Interviewer: The target is an Rrf2 family transcriptional regulator from unclassified candidate division Zixibacteria: MLYSKGTEYAIRSLAWMAKDNGHQARRVEDIARLSKVPAPFLAKTFQKLAKDGILSSVKGPAGGYRLAKLPSRLSLLDIVASVDGLYSMQGCLMGQGKCSDSNSCPIHKKWKRVKNNILDFLKTATIADLALSLKKSGQVWQESSRYARHTRIVRH

The starting design is a 69-residue minibinder: GEADFTISERILLRYARRVLRAARAGRASREEKEHAAEMARWFMARSGSPRFIRRARRLRDGLLRELAQ

Structure prediction before any mutation:
Amino acid sequence: MLYSKGTEYAIRSLAWMAKDNGHQARRVEDIARLSKVPAPFLAKTFQKLAKDGILSSVKGPAGGYRLAKLPSRLSLLDIVASVDGLYSMQGCLMGQGKCSDSNSCPIHKKWKRVKNNILDFLKTATIADLALSLKKSGQVWQESSRYARHTRIVRH
Amino acid sequence: GEADFTISERILLRYARRVLRAARAGRASREEKEHAAEMARWFMARSGSPRFIRRARRLRDGLLRELAQ
């Protein structure tokens, strides 16, 4: 797993928010339902994301959370760092004991190179990229079928 | 820092500062110091912010100094 289940849920919910024009505040319950993520899991994670400046909290009965930055300015690395932290990326491939540069076995060096490649991917991929992919793979079709349903709605 | 740091860059600086402070107090493991220094170097190589690079370099050099003891 590249990152925790909590981070996976965060990325999914943030991509959904970005697809749905993420400057409007929405309640955690609504975001969880619409992004198909467990609501209790999101509540705690969203507090952390807001503390790190990924989300803005909005007070009041119509309040909730909204994206604090443009989706194109939110890398996947930003989300992983906020939710999982950077320390969590220290482990060895096998999960046994700790890797060290002073232990120069060949598998350690190859694993370190793989981890750096994963970090590079996470730094370059953005929430905007994911939101656009969601629109192309299904939501654009469903929004297009909204135009197909338009014949039921439009009364002339 | 409110400069044009990314969120992960701000988190890196916070992490490296915490590890360096712990190292100076004798409370950081060698692995923690090595990881923080390595992450600082990784971010420096990929940052477009001279201000971030300067701050991360300062923290990395401090961590390397603690590793040399």

How does it sit?

Designer: Its first helix lies against the target's Asp52, Ile54, Asp78 and Leu86. Its second reaches from the target's Tyr87 to Leu119, Asp120 and Lys123. All structures and outcomes here are computed predictions, with nothing measured in a lab.

Interviewer: Call the best design so far the parent. What does changing the binder's methionine 39 to isoleucine do?

Designer: Met39 rests on the target's Leu119. The substitution brings a large predicted loss, with no reliable placement of the binder. A shorter, branched side chain may fit poorly here.

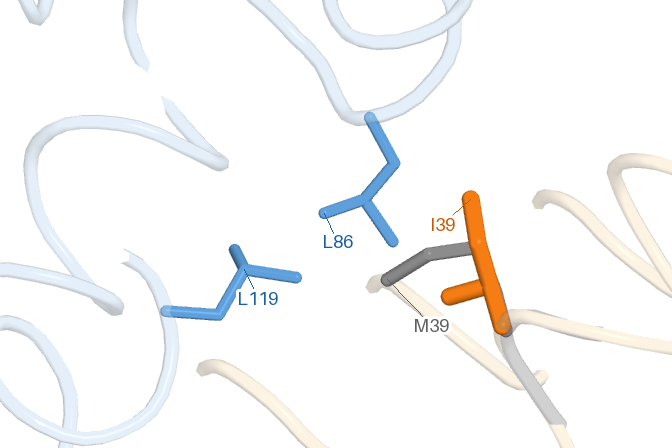
Methionine 39 (old, gray) to isoleucine (new, orange), overlaid on the parent's pose, with target Leu86 and Leu119 in blue. In every panel, a dashed line is a polar contact in that particular model; the text follows the consensus of the predictions, so the two can differ.

Interviewer: And isoleucine 7 to methionine?

Designer: Ile7 sits against the target's Ile54, Lys69 and Asp78. The predicted loss is large. Methionine keeps those neighbours and adds Gly53, so the contacts don't explain it.

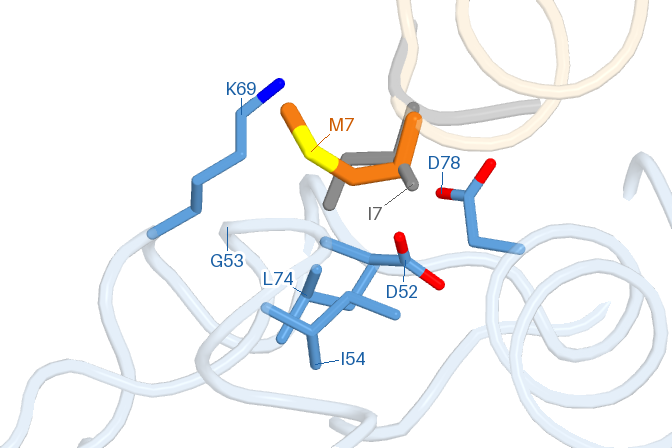
Isoleucine 7 to methionine, with target Gly53, Ile54, Lys69 and Asp78.

Interviewer: What about isoleucine 7 to valine with arginine 10 to leucine?

Designer: Beside that Ile7 patch, Arg10 hydrogen-bonds to the backbone of the target's Asp52. The pair gives a large predicted loss and no dependable pose. Leucine's side chain cannot make that bond, but either substitution could be responsible.

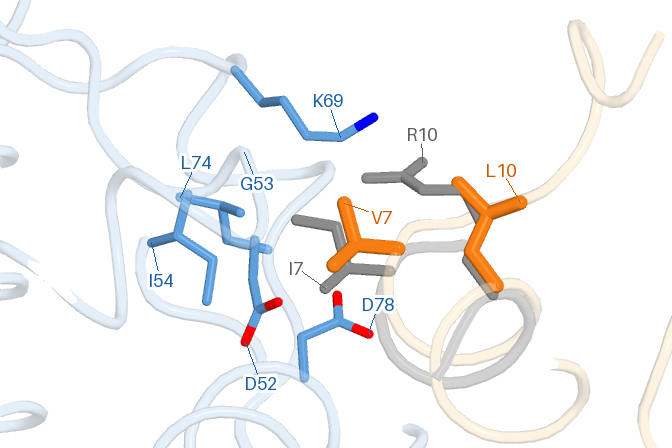
Isoleucine 7 to valine and arginine 10 to leucine, overlaid on the parent's pose near target Asp52 and Ile54.

Interviewer: And isoleucine 7 to valine alone, in the same patch?

Designer: That is a predicted gain, and becomes the parent. Valine keeps the same neighbours, while the binder's Ile11 reaches target Asp52, and its His35 meets target Met89 and the Leu86 backbone. Perhaps the smaller residue lets the helices settle. This also implicates Leu10 in the previous design's loss.

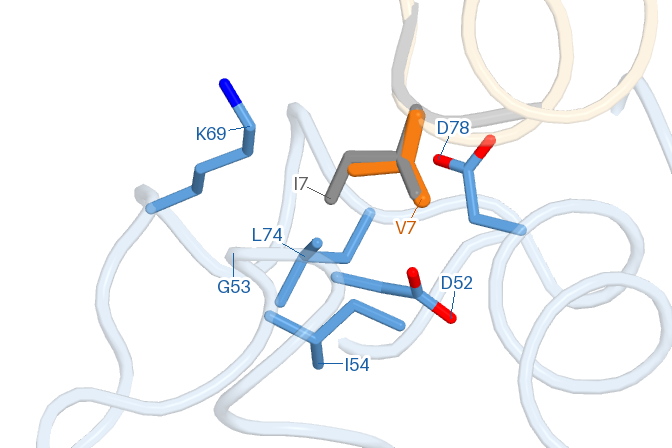
Isoleucine 7 to valine, with target Ile54, Lys69 and Asp78.

Interviewer: How about isoleucine 11 to valine with tyrosine 15 to phenylalanine?

Designer: Ile11 touches the target's Asp52, Ala81, Ser82 and Leu86, and Tyr15 its Tyr87. A large loss is predicted. Phe15 adds target Leu86, but Val11 keeps only Ala81 and Leu86. Thinner packing may matter, though the substitutions aren't separated.

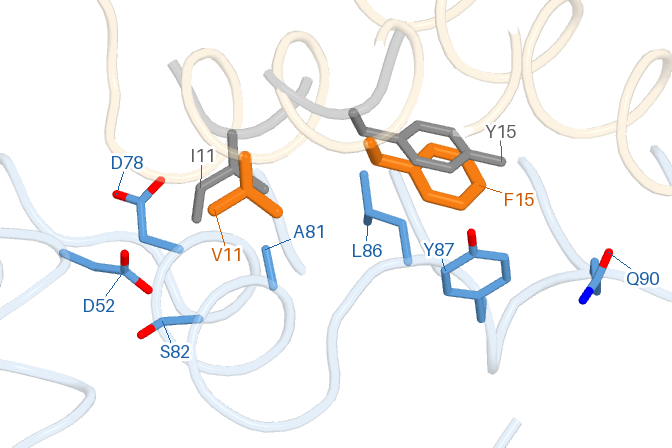
Isoleucine 11 to valine and tyrosine 15 to phenylalanine, with target Ala81, Leu86 and Tyr87.

Interviewer: Tryptophan 42 to arginine?

Designer: Trp42 spans the target's Leu77, Leu119, Asp120 and Lys123. Replacing it causes a large predicted loss. Arginine hydrogen-bonds to target Asn116 but retains only Leu119 of those partners, probably because it lacks the broad ring.

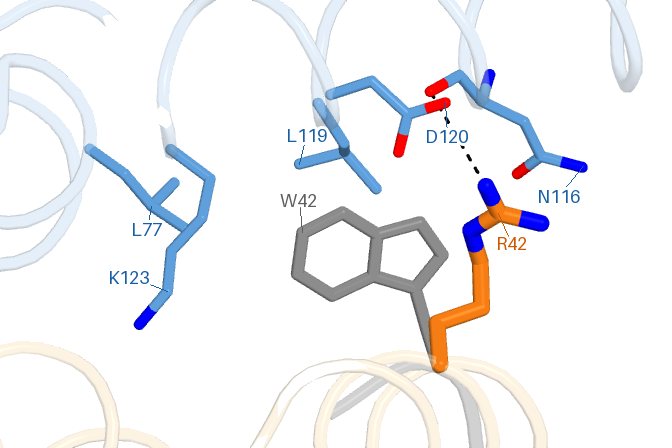
Tryptophan 42 to arginine, with target Leu77, Asn116 and Leu119.

Interviewer: What of valine 7 to glutamine with tyrosine 15 to lysine?

Designer: Val7 meets the target's Ile54, Lys69 and Asp78, and Tyr15 its Tyr87. This design shows a predicted loss. Gln7 hydrogen-bonds to Lys69, but Lys15 only grazes Tyr87, and the binder's Ile11 leaves target Leu86. The new bond may not repay the lost packing.

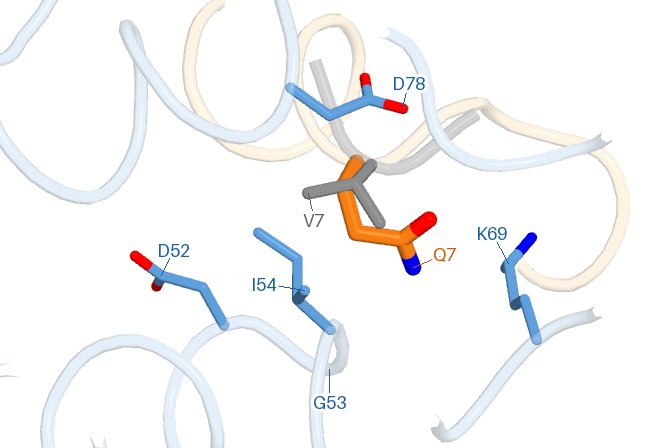
Valine 7 to glutamine, with target Ile54, Lys69 and Asp78.

Interviewer: Leucine 12 to isoleucine?

Designer: Leu12 leans on the target's Leu86. The result is a predicted loss. That contact survives, though the binder's His35 leaves target Met89. Branching nearer the backbone may suit this helix less well.

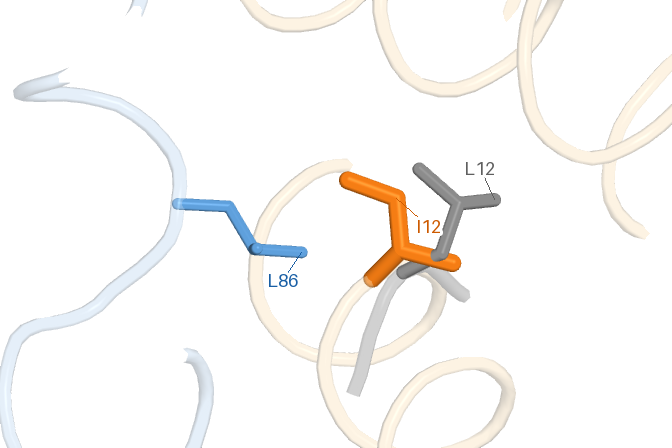
Leucine 12 to isoleucine, with target Leu86.

Interviewer: And arginine 14 to lysine?

Designer: Arg14 forms a salt bridge with the target's Asp52. The prediction is essentially unchanged, so the parent stays. Lysine finds no lasting partner, while the binder's Glu34 hydrogen-bonds to target Ser100. The bridge seems dispensable, or is compensated for.

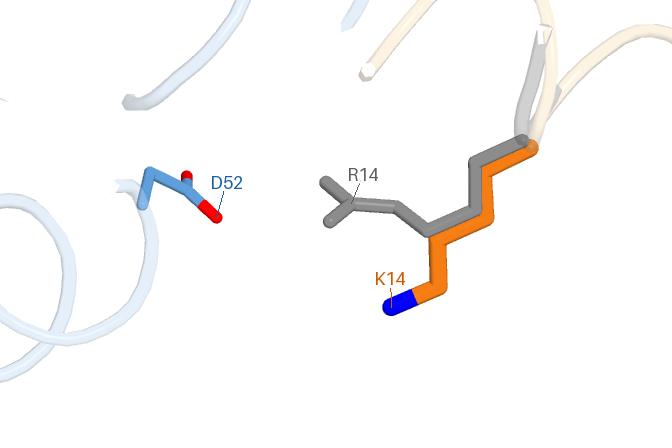
Arginine 14 to lysine, with target Asp52.

Interviewer: Glutamate 38 to glutamine?

Designer: Glu38 only brushes the target's Lys112 in this parent. Neither gain nor loss is predicted. Glutamine lightly touches target Asp101 and Lys112, suggesting the charge matters little.

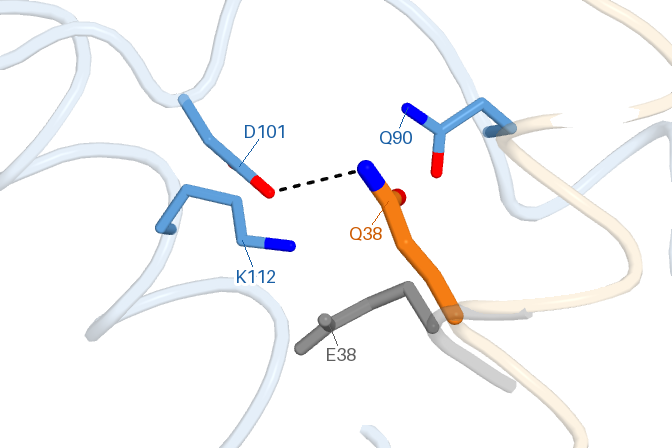
Glutamate 38 to glutamine, with target Asp101 and Lys112.

Interviewer: What about serine 8 to histidine with histidine 35 to tyrosine?

Designer: Ser8 nestles against the target's Leu77 and Asp78, hydrogen-bonding to Asp78 through both backbone and side chain. His35 contacts target Tyr87, Met89 and Gln90, and bonds to the Leu86 and Gln90 backbones. The predicted loss is large, and the pose becomes uncertain. Either larger side chain could crowd its site.

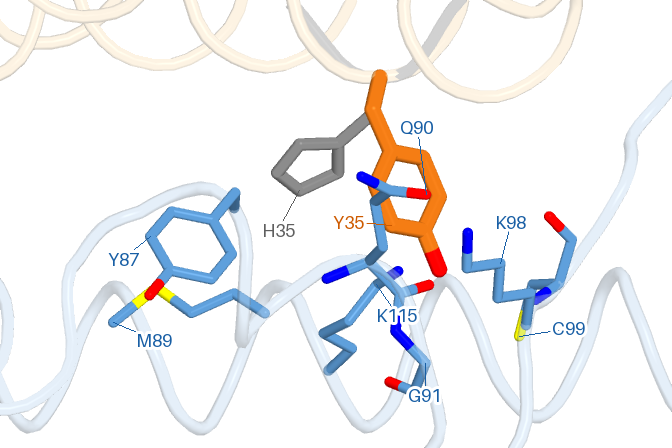
Histidine 35 to tyrosine, overlaid on the parent's pose near target Tyr87, Met89 and Gln90.

Interviewer: Arginine 14 to histidine with glutamate 34 to aspartate?

Designer: Arg14 pairs with the target's Asp52, while Glu34 skims its Ser100, Asp101 and Ser102. Together the substitutions produce a large predicted loss, with no convincing placement. Those modest contacts don't explain so big an effect.

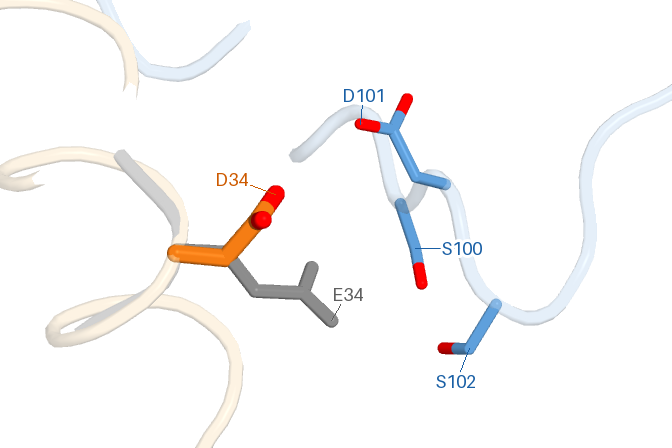
Glutamate 34 to aspartate, overlaid on the parent's pose near target Ser100, Asp101 and Ser102.

Interviewer: Serine 8 to arginine, where serine bonds to the target's Asp78?

Designer: It comes out as a large predicted loss. Arginine makes a salt bridge with Asp78 and a hydrogen bond to target Ser75, but approaches the target's positive Lys123, and the binder's Phe43 leaves target Leu77. Bulk and repulsion plausibly outweigh the new bonds.

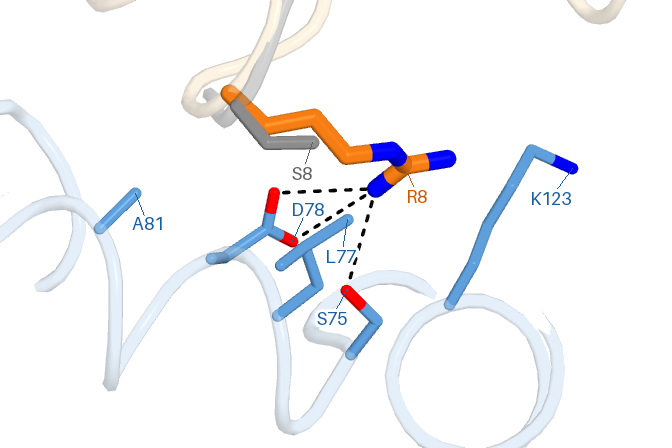
Serine 8 to arginine, with target Ser75, Asp78 and Lys123.

Interviewer: Arginine 14 to lysine with tyrosine 15 to leucine?

Designer: The old residues contact the target's Asp52 and Tyr87, respectively. The prediction stays about level, and the parent remains. The salt bridge goes and Leu15 only grazes target Leu86 and Tyr87, so the ring at 15 appears optional too.

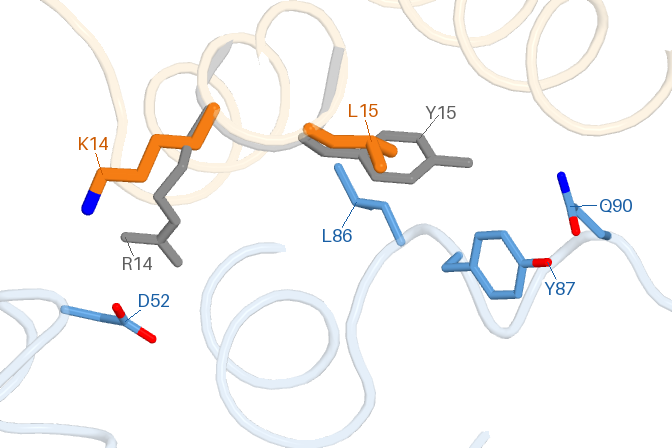
Arginine 14 to lysine and tyrosine 15 to leucine, with target Asp52, Leu86 and Tyr87.

Interviewer: How about arginine 10 to valine with glutamate 31 to aspartate?

Designer: Arg10 bonds to the target's Asp52 backbone, while Glu31 hardly reaches its Gln90 and Ser100. A large predicted loss follows, without a trustworthy pose. Removing Arg10 is the likelier cause, given the earlier leucine result, but it isn't isolated here.

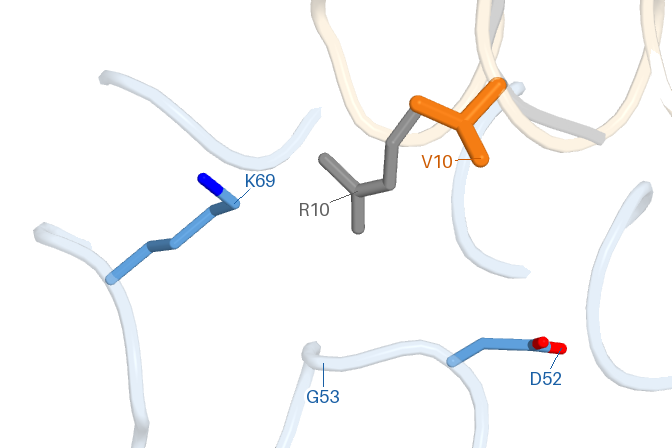
Arginine 10 to valine, overlaid on the parent's pose near target Asp52, Gly53 and Lys69.

Interviewer: Serine 8 to glutamate, against the target's Leu77 and Asp78?

Designer: The predicted loss is large, and the binder has no clear placement. Glutamate may repel Asp78, but since arginine also loses, size is the likelier shared problem.

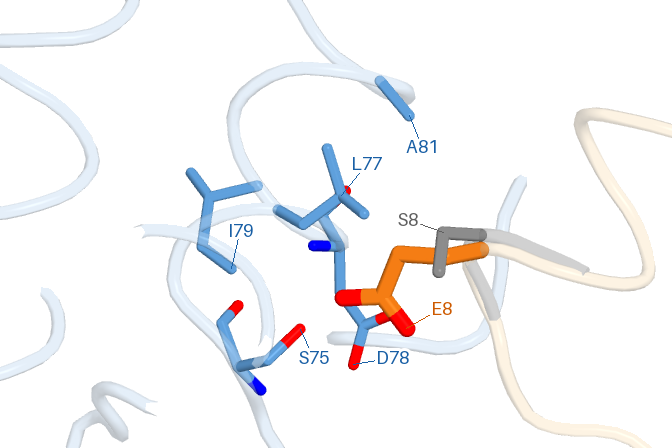
Serine 8 to glutamate, overlaid on the parent's pose near target Leu77 and Asp78.

Interviewer: Isoleucine 11 to threonine?

Designer: Ile11 covers the target's Asp52, Ala81, Ser82 and Leu86. A loss is predicted. Like valine, threonine keeps only Ala81 and Leu86, suggesting the site needs isoleucine's reach.

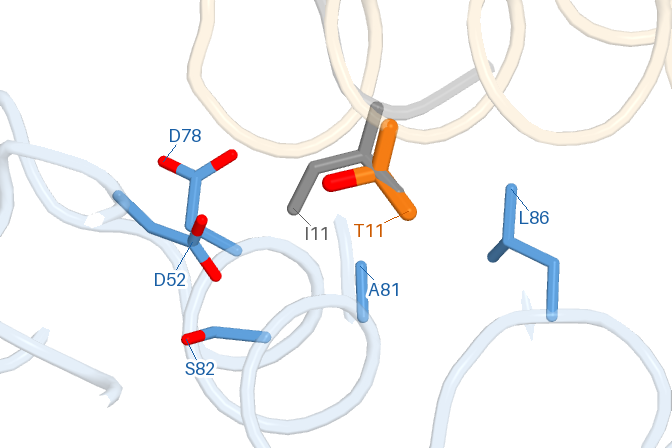
Isoleucine 11 to threonine, with target Asp52, Ala81, Ser82 and Leu86.

Interviewer: Tyrosine 15 to glutamate with lysine 33 to isoleucine?

Designer: Tyr15 lies against the target's Tyr87, and Lys33 has no regular target partner. The pair yields a predicted gain and becomes the parent. Glu15 just brushes target Gly85, Leu86 and Tyr87, and Ile33 makes no lasting contact. The contacts don't explain the gain, and neither substitution can be credited alone.

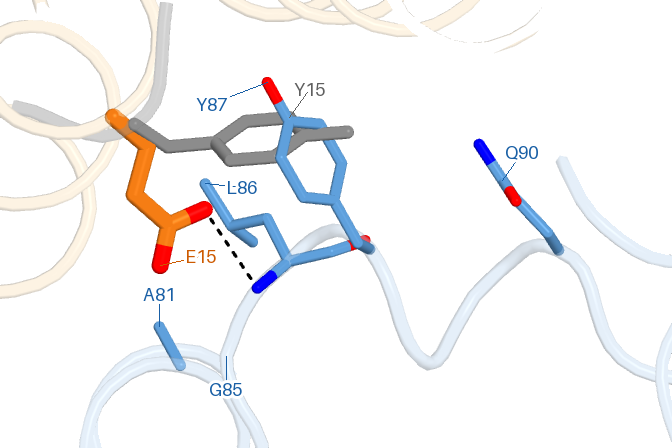
Tyrosine 15 to glutamate, with target Gly85, Leu86 and Tyr87.

Interviewer: And tryptophan 42 to arginine in this parent?

Designer: Here Trp42 touches the target's Leu77, Asn116, Leu119, Asp120 and Lys123. The substitution gives a predicted loss. Arginine bonds to Asn116 and contacts Leu119, but sits against the target's positive Lys115. Reduced coverage again seems the likely cost.

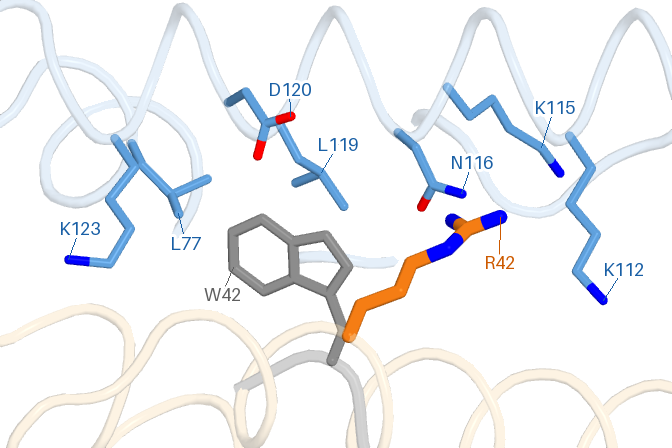
Tryptophan 42 to arginine, with target Lys115, Asn116 and Leu119.

Interviewer: Which design is best overall?

Designer: The one carrying isoleucine 7 to valine, tyrosine 15 to glutamate and lysine 33 to isoleucine. It shows a large predicted gain over the start, with a confidently modelled interface: GEADFTVSERILLREARRVLRAARAGRASREEIEHAAEMARWFMARSGSPRFIRRARRLRDGLLRELAQ

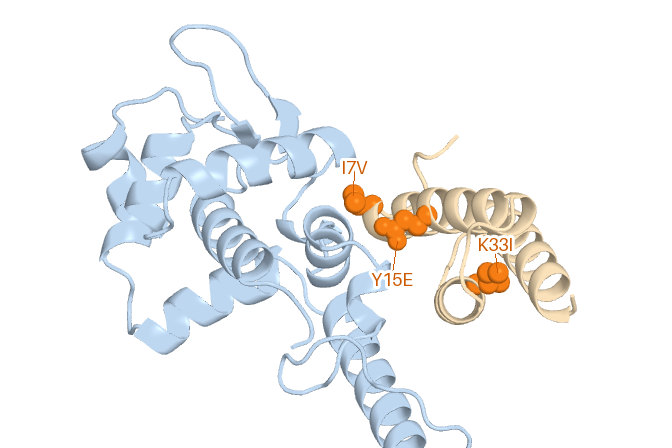
The final complex, with the target pale blue, the binder pale orange and the changed side chains as orange spheres.

Interviewer: What does this target want from a binder?

Designer: On the binder's first helix, the predictions favor a close fit: compact Val7 against target Ile54, small Ser8 hydrogen-bonding to target Asp78, and Arg10 reaching the target's Asp52 backbone. The binder's hydrophobic Ile11 and Leu12 cover target Leu86.

On the second helix, they favor flexible Met39 between target Leu86 and Leu119, and broad Trp42 stretching from target Leu77 to Lys123. The binder's His35, Phe43 and Arg46 meet target Gln90, Leu77 and Asp120, respectively, though no single substitution tests them.

Binder positions 14, 15 and 38 tolerate some change, and Glu15 with Ile33 is favored as a pair. The predictions argue against longer side chains at 7, bulk at 8, removing Arg10, shortening Ile11, isoleucine at 12 or 39, and trading Trp42's packing for a hydrogen bond.